Nanobody mutations against a helix-turn-helix transcriptional regulator

The surface that the nanobody covered lay mainly on two helical stretches of its target, a helix-turn-helix transcriptional regulator from Pseudobdellovibrionaceae bacterium. One stretch was near the N-terminus and the other much farther along the sequence, which may represent just one domain of the protein. Every structure and outcome described here was computed, and none was measured.

Target sequence: MESILGSYLKQKRAVIGLSQSEVASHLGYSTAQYISNFERGVCQPSMKILARLAKLYKLNIDEFFDVVVEQQKQEIASYLYPKNKRKRSR

Starting nanobody sequence: QVQLVESGGGLVRPGGSLRLSCAASGSTLIIPIMGWYRQAPGKQRELVARITLGRKTKYADSVKGRFTISRDNAKNAVYLQMNSLKPEDTAVYYCNAALDSSQTQEYWGQGTQVTVSS

Predicted structure:
């Protein structure tokens, strides 16, 4: 299962036209690897980094909040339900 | 890049029910806004219902209380439960996916026919 938040961030970075290196530079990272890791779901940005990304990418805040919440729901479900068969819906 | 596939249309008698389904394929993108529009012959396409990732909904006045939109975020799917169907609901129903609240990037399905007739 690919990262909901990671995919969203990658799409929004592409829309605003920034490279991973440019984003890393704005966030104070010496390498684009952190941005790549966020986008692939290898790790998640801290809350402070999420806020900075929202500003840098000019994200709609309500939309972004929904994405972050959905990512957390999916992650929690993966720990609570064995062999995550993806049956979560509302 | 994003392909929307509708299903569930058909012919139904007045007072009947149908459930439309639409799934996004080709990518693992989560789509912030999904919805249904309809277009009857000779009329402009109109919003029927839309739903955000956080499940906030908006309905056309003509369908409130009869139609229910829902979504399955894990499947990138949106559904429209249509109850108490009337001949006036006859139209082609289009699935819509908006990647942005500003609506500058959106995708449309090919449409599925709903006919409400005796």
């Amino acid at each position: 299962m690919e990262s909901i938040l990671g995919s969203y961030l990658k799409q929004k970075r592409a829309v605003i036209g920034l490279s991973q290196s440019e984003v890393a530079s704005h966030l104070g990272y010496s390498t684009a690897q952190y941005i790549s890791n966020f986008e692939r779901g290898v790790c998640q940005p801290s809350m402070k980094i999420l806020a900075r990304l929202a500003k840098l990418y000019k994200l709609n805040i309500d939309e972004f909040f929904d994405v972050v919440v959905e990512q957390q729901k999916q992650e929690i479900a993966s720990y609570l339900y064995p062999k995550n068969k993806r049956k979560r819906s509302r | 890049q994003v392909q929307l596939v509708e299903s569930g249309g058909g012919l139904v008698r007045p007072g009947g029910s149908l459930r439309l389904s639409c799934a996004a394929s080709g990518s693992t993108l989560i789509i912030p806004i999904m919805g249904w529009y309809r277009q009857a012959p000779g009329k402009q396409r109109e919003l029927v219902a839309r739903i955000t990732l956080g499940r906030k909904t908006k309905y056309a006045d003509s369908v409130k209380g009869r139609f229910t939109i829902s979504r399955d975020n894990a499947k990138n799917a949106v559904y429209l439960q249509m109850n108490s169907l009337k001949p006036e609901d006859t139209a082609v129903y289009y699935c819509n996916a908006a990647l942005d609240s500003s609506q500058t990037q959106e995708y449309w399905g090919q449409g599925t026919q709903v006919t409400v007739s005796s």

Residues were numbered sequentially along each chain, without an antibody numbering scheme. In each round, a script mutated the best design so far in its binding loops (CDR1, CDR2 and CDR3), and the variant was compared with that design. The starting nanobody had no reliable predicted position on the target.

Round 1. I30F exchanged a branched side chain in the binder's CDR1 for an aromatic ring. Ile30 had no contacts that could be assigned. The predicted effect was neutral, and the starting design was kept. The nanobody's placement remained uncertain with Phe30, so nothing could be said about how the ring fitted.

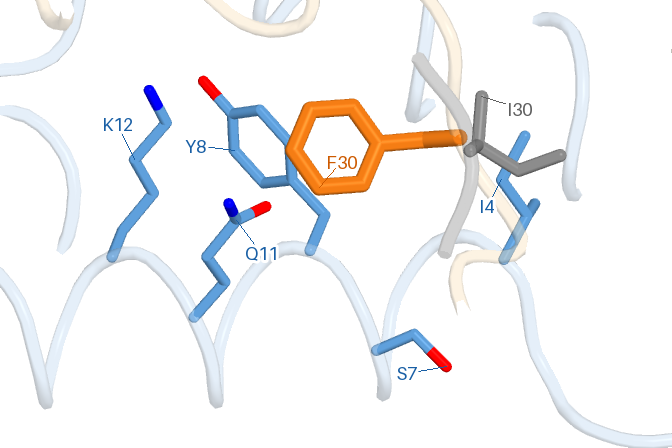
I30F, with the old side chain in gray, the new one in orange and target residues Ile4, Ser7, Tyr8, Gln11 and Lys12 in blue. Each close-up shows one of several predicted models, with close polar atoms joined by dashes; the discussion ignores those that don't recur across predictions.

Round 2. P32Y replaced the binder's Pro32, a CDR1 residue with no known partner on the target. The calculation disfavored the mutation, and it was dropped. Tyrosine adds bulk and removes proline's restraint on the backbone, but without a dependable model of the complex neither could be blamed.

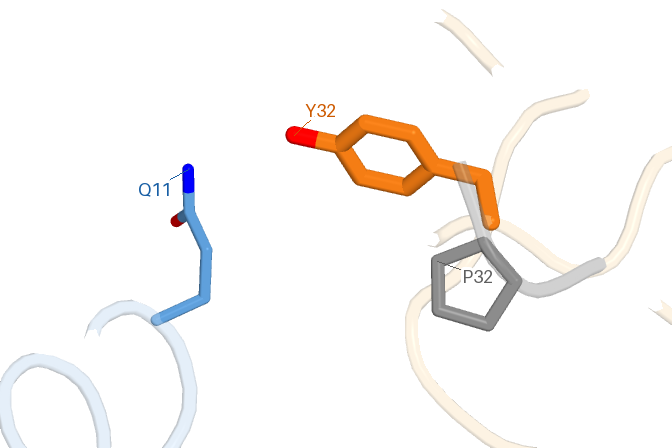
P32Y and target Gln11, with the old binder laid onto the new pose.

Round 3. R55L removed a positive charge from CDR2, where the binder's Arg55 had no established contacts. The variant was about equal to the starting design as a predicted binder and was not adopted. Leu55 found no definite place on the target either.

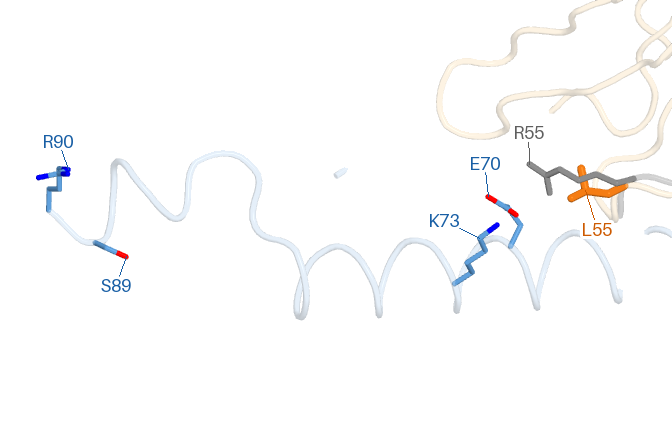
R55L with target Glu70, Lys73, Ser89 and Arg90.

Round 4. T28S took a methyl group from the binder's Thr28 in CDR1, whose position against the target was unresolved. The calculation showed no real preference, so threonine stayed. Ser28 grazed the target's Glu2 and Ser7, apparently too lightly to matter.

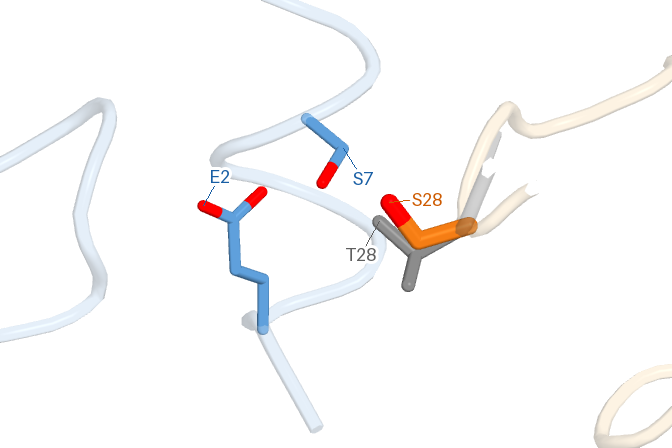
T28S with target Glu2 and Ser7.

Round 5. L53W enlarged a hydrophobic side chain in CDR2. No contacts could be trusted for the binder's Leu53. The result was a poorer predicted binder, which was discarded. Trp53 was not reliably placed, leaving the decline without a structural explanation.

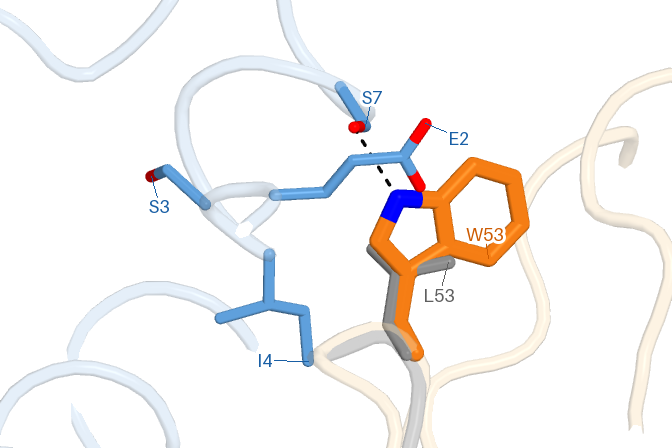
L53W with target Glu2, Ser3, Ile4 and Ser7, the old binder laid onto the new pose.

Round 6. S101E put an acid in CDR3 in place of the binder's Ser101, which had no defined contacts. The predicted effect was negative, and serine was retained. The complex remained unresolved. Repulsion from the target's acidic residues was one possibility, though no contact demonstrated it.

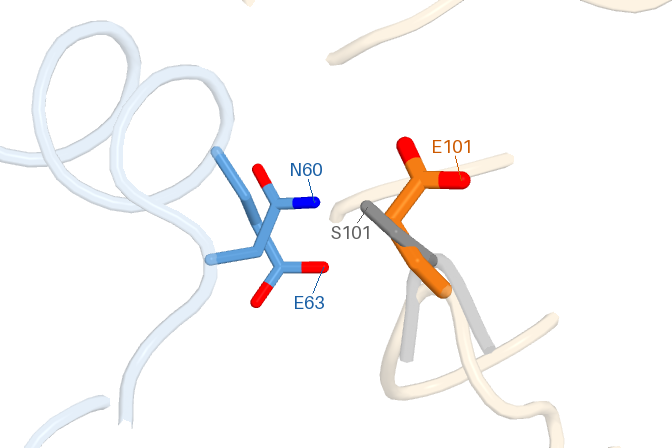
S101E with target Asn60 and Glu63.

Round 7. D100T swapped the binder's Asp100, also in CDR3 and without an identifiable partner, for a small neutral residue. This mutation was disfavored by the calculation and set aside. The model gave Thr100 no credible contacts to explain why.

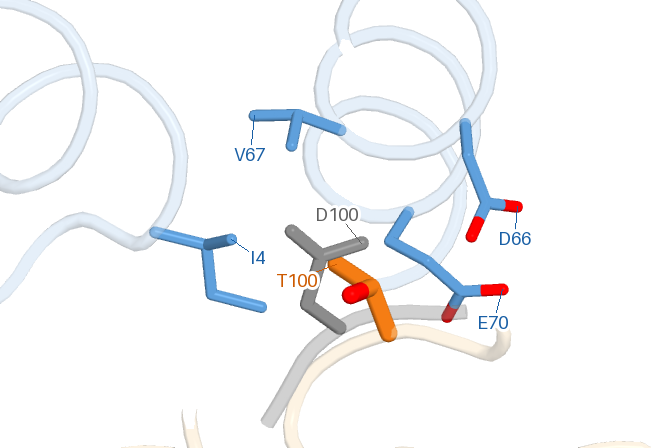
D100T with target Ile4, Asp66, Val67 and Glu70, the old binder laid onto the new pose.

Round 8. L29S made a hydrophobic CDR1 position small and polar. What the binder's Leu29 touched was unknown. Predicted binding was essentially unchanged, and the starting design remained the best design so far. The placement of Ser29 was just as uncertain.

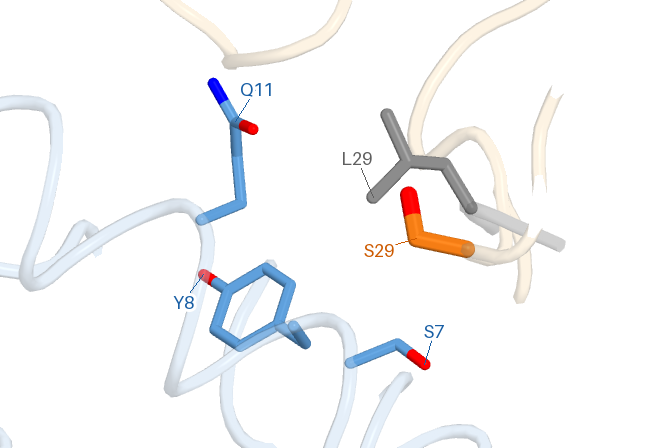
L29S with target Ser7, Tyr8 and Gln11.

Round 9. L53W and R55F together placed aromatic rings in CDR2, where neither of the binder's original residues had assignable contacts. The pair made a poorer predicted binder and was not kept. Neither ring had a trustworthy position. Since L53W had been disfavored alone, it could have accounted for the loss without any effect from Phe55.

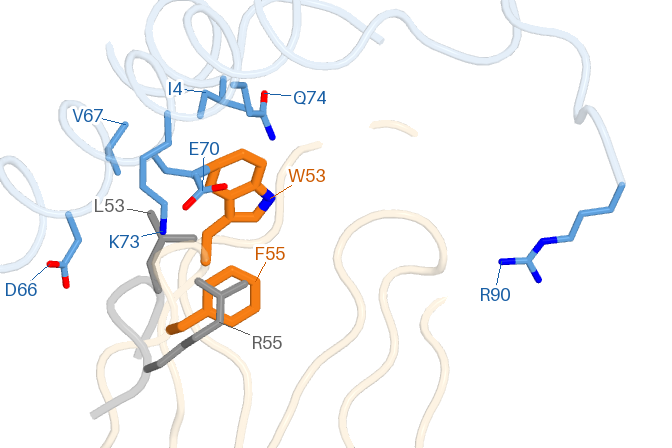
L53W and R55F with target residues including Ile4, Asp66, Val67, Glu70 and Lys73.

Round 10. T52H in CDR2 was combined with D100Y in CDR3. The binder's Thr52 and Asp100 both lacked known contacts. Their replacement had a negative predicted effect, so both stayed. No convincing binding mode emerged, and the two mutations could not be judged separately.

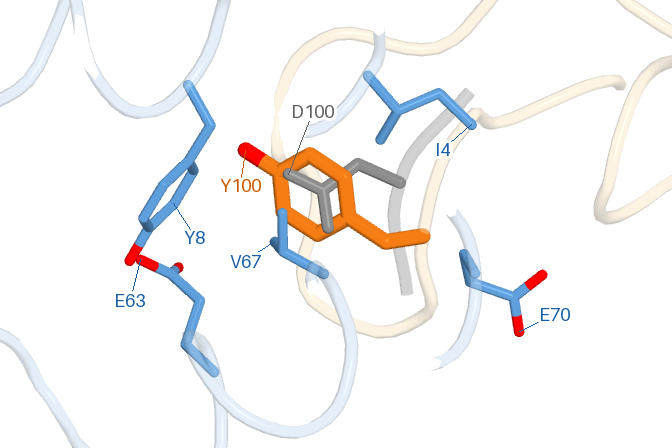
D100Y with target Ile4, Tyr8, Glu63, Val67 and Glu70, the old binder laid onto the new pose.

Round 11. I30H introduced a polar ring in place of the binder's Ile30, still without a defined partner. The calculation disfavored histidine, and it was left behind. The model was too uncertain to show why it fared worse than isoleucine when phenylalanine had not.

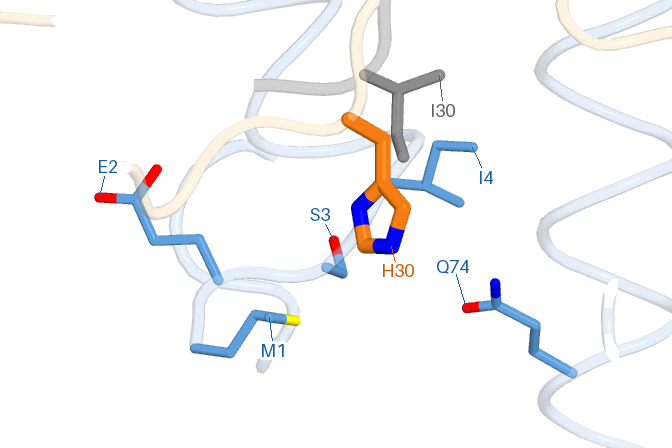
I30H with target Met1, Glu2, Ser3, Ile4 and Gln74.

Round 12. S101Y replaced the binder's Ser101, unplaced on the target, with a large side chain that also ends in a hydroxyl. The variant was a far better predicted binder and became the best design so far. The nanobody now had a defined position. Tyr101 lay against the target's Asp62, Glu63 and Asp66, forming a backbone hydrogen bond with Glu63 and a hydrogen bond with Asp66. Tyrosine probably suited this acidic patch because its ring could rest on the side chains while its hydroxyl could donate to a carboxylate, all without adding negative charge.

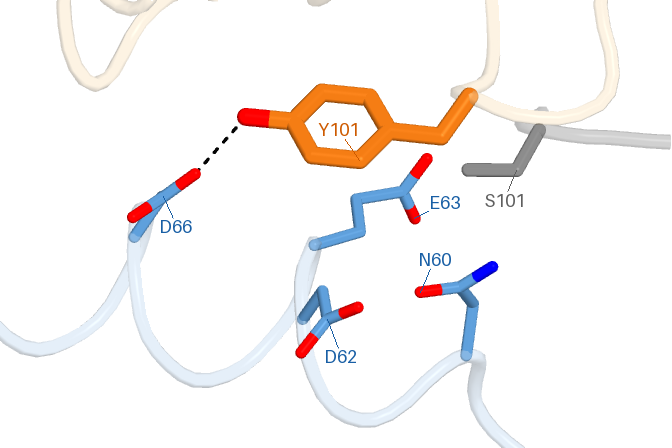
S101Y with target Asn60, Asp62, Glu63 and Asp66.

Round 13. G54P in CDR2 was paired with Y101W in CDR3. The binder's Gly54 had only brushed the target's Asp66, while Tyr101 had packed against Asp62, Glu63 and Asp66 and hydrogen-bonded to Glu63 and Asp66. The predicted effect was strongly negative, and both mutations were dropped. The nanobody no longer settled reliably on the target. Proline may have distorted CDR2, or tryptophan, bulkier and lacking a hydroxyl, may have fitted the acidic patch badly. Neither was tested alone.

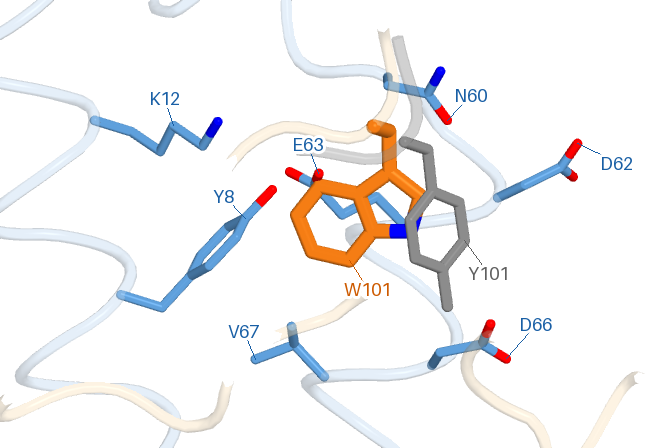
Y101W with target residues including Asn60, Asp62, Glu63 and Asp66, the variant laid onto the earlier design's pose.

Round 14. I30V shortened the binder's Ile30, which rested on the target's Ile4, by one carbon. The calculation disfavored the variant, so S101Y remained the only mutation carried forward. Val30 still met Ile4, and the binder's Leu53 gained contact with the target's Glu70. These contacts did not explain the decline.

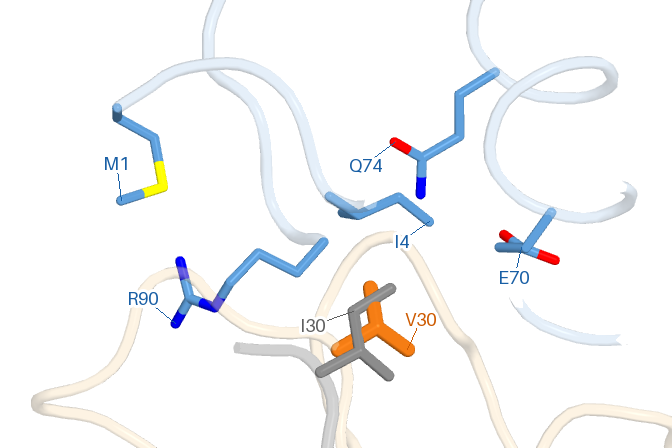
I30V with target Met1, Ile4, Glu70, Gln74 and Arg90.

Round 15. L29M and P32L were made together in CDR1. The binder's Leu29 had packed against the target's Ser7 and Gln11, and Pro32 had made only glancing contact with Glu63. The calculation favored the pair, which joined S101Y in the best design so far. Met29 kept Gln11 but not Ser7, and Leu32 sat more fully against Glu63. The binder's unchanged Ile30 gained packing with the target's Ser7 and Tyr8 and a backbone hydrogen bond with Gln11, while Leu53 lost contact with the target's Asp66. This suggested that CDR1 had settled more closely along the N-terminal helix, perhaps because removing proline freed its backbone, but neither mutation could be credited alone.

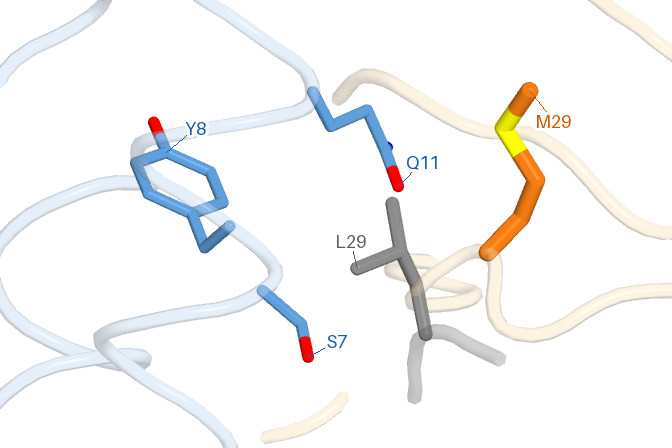
L29M with target Ser7, Tyr8 and Gln11.

Round 16. Y101N substituted a short amide for the binder's Tyr101, which spanned the target's Asp62, Glu63 and Asp66 and hydrogen-bonded to Glu63 and Asp66. A poorer predicted binder resulted, and tyrosine was retained. Asn101 preserved the packing and backbone hydrogen bond with Glu63 but reached neither aspartate. The binder's Leu53 regained contact with Asp66, evidently without compensating. Asparagine was probably too short to cover the patch.

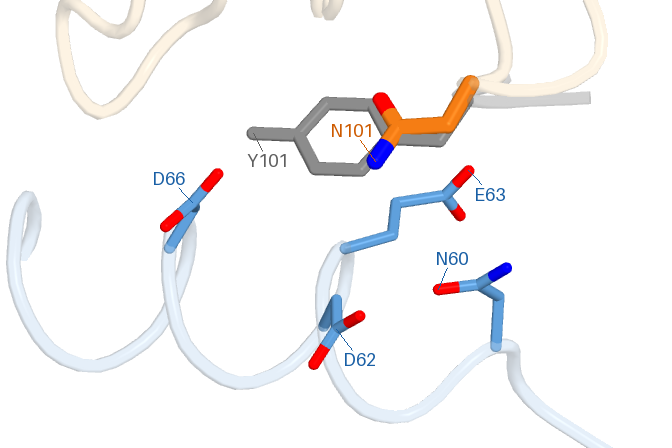
Y101N with target Asn60, Asp62, Glu63 and Asp66.

Round 17. Y101S restored the binder's original serine in the presence of Met29 and Leu32, replacing the tyrosine that contacted the target's Asp62, Glu63 and Asp66. The predicted effect was negative, and the reversion was not kept. Ser101 packed against Glu63, kept the backbone hydrogen bond and formed a further hydrogen bond with that residue, but lost Asp62 and Asp66. A hydroxyl alone therefore seemed insufficient without the reach and surface of the ring.

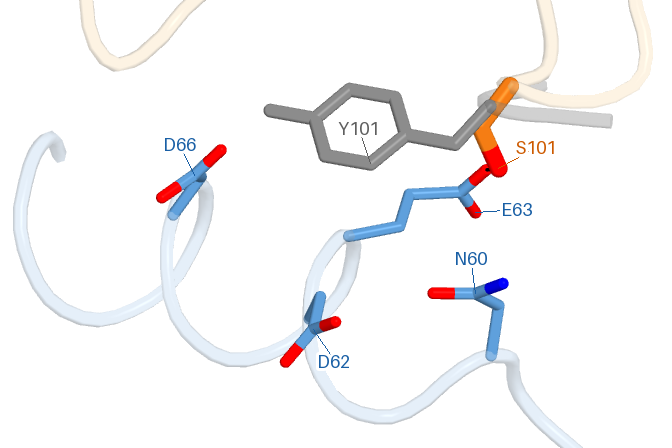
Y101S with target Asn60, Asp62, Glu63 and Asp66.

Round 18. I30V was made in the design carrying Met29, Leu32 and Tyr101. Here the binder's Ile30 packed against the target's Ile4, Ser7 and Tyr8 and shared a backbone hydrogen bond with Gln11. The mutation was favored by the calculation and was carried forward. Val30 kept all the same contacts, so they offered no explanation for the gain. Because valine had been disfavored in round 14, its value appeared to depend on the neighboring residues. The altered loop may have left a space better matched to the smaller side chain.

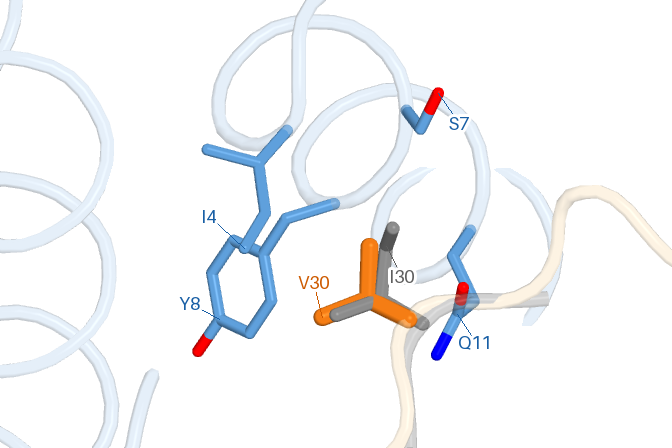
I30V with target Ile4, Ser7, Tyr8 and Gln11.

The best design overall came from round 18 and carried L29M, I30V, P32L and S101Y. It was a far better predicted binder than the starting nanobody, and its interface was modelled with confidence.

Final nanobody sequence: QVQLVESGGGLVRPGGSLRLSCAASGSTMVILIMGWYRQAPGKQRELVARITLGRKTKYADSVKGRFTISRDNAKNAVYLQMNSLKPEDTAVYYCNAALDYSQTQEYWGQGTQVTVSS

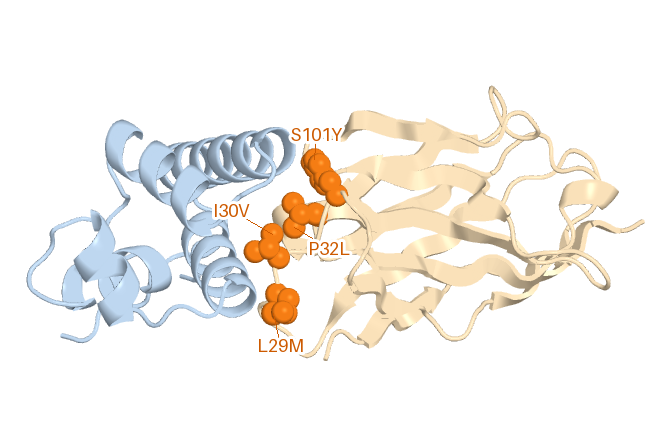
The whole final complex, with the target in pale blue, the binder in pale orange and side chains that differ from the start as orange spheres.

For this target, the predictions most clearly favored tyrosine at binder position 101, where a long, uncharged side chain could cover the target's Asp62, Glu63 and Asp66 and hydrogen-bond to Asp66. Serine, asparagine and glutamate all did worse. Tryptophan was disfavored too, but only in combination with proline at binder position 54.

Along the target's N-terminal helix, the predictions favored nonpolar, nonaromatic side chains in CDR1. The binder's Met29 lay on Gln11, Val30 on Ile4, Ser7 and Tyr8 with a backbone hydrogen bond to Gln11, and Leu32 between Tyr8 and Glu63. These were best treated as a set, since valine was favored only once the other two were present. The adjacent Thr28 rested on the target's Glu2.

Unchanged residues completed the modelled interface. The binder's Leu53 packed against the target's Ile4, Asp66, Val67 and Glu70. The binder's Arg55 formed a salt bridge with Glu70, although it also lay near the like-charged target Lys73, and the binder's framework Asn73 packed against and hydrogen-bonded to Glu70. These contacts suggested a medium-sized hydrophobic residue at binder position 53 and positive or polar partners for Glu70, though no mutation confirmed this in a well-defined complex.

On weaker evidence, gathered while the nanobody's placement was still uncertain, the predictions favored avoiding histidine at binder position 30, tyrosine at 32, tryptophan at 53 and threonine at 100.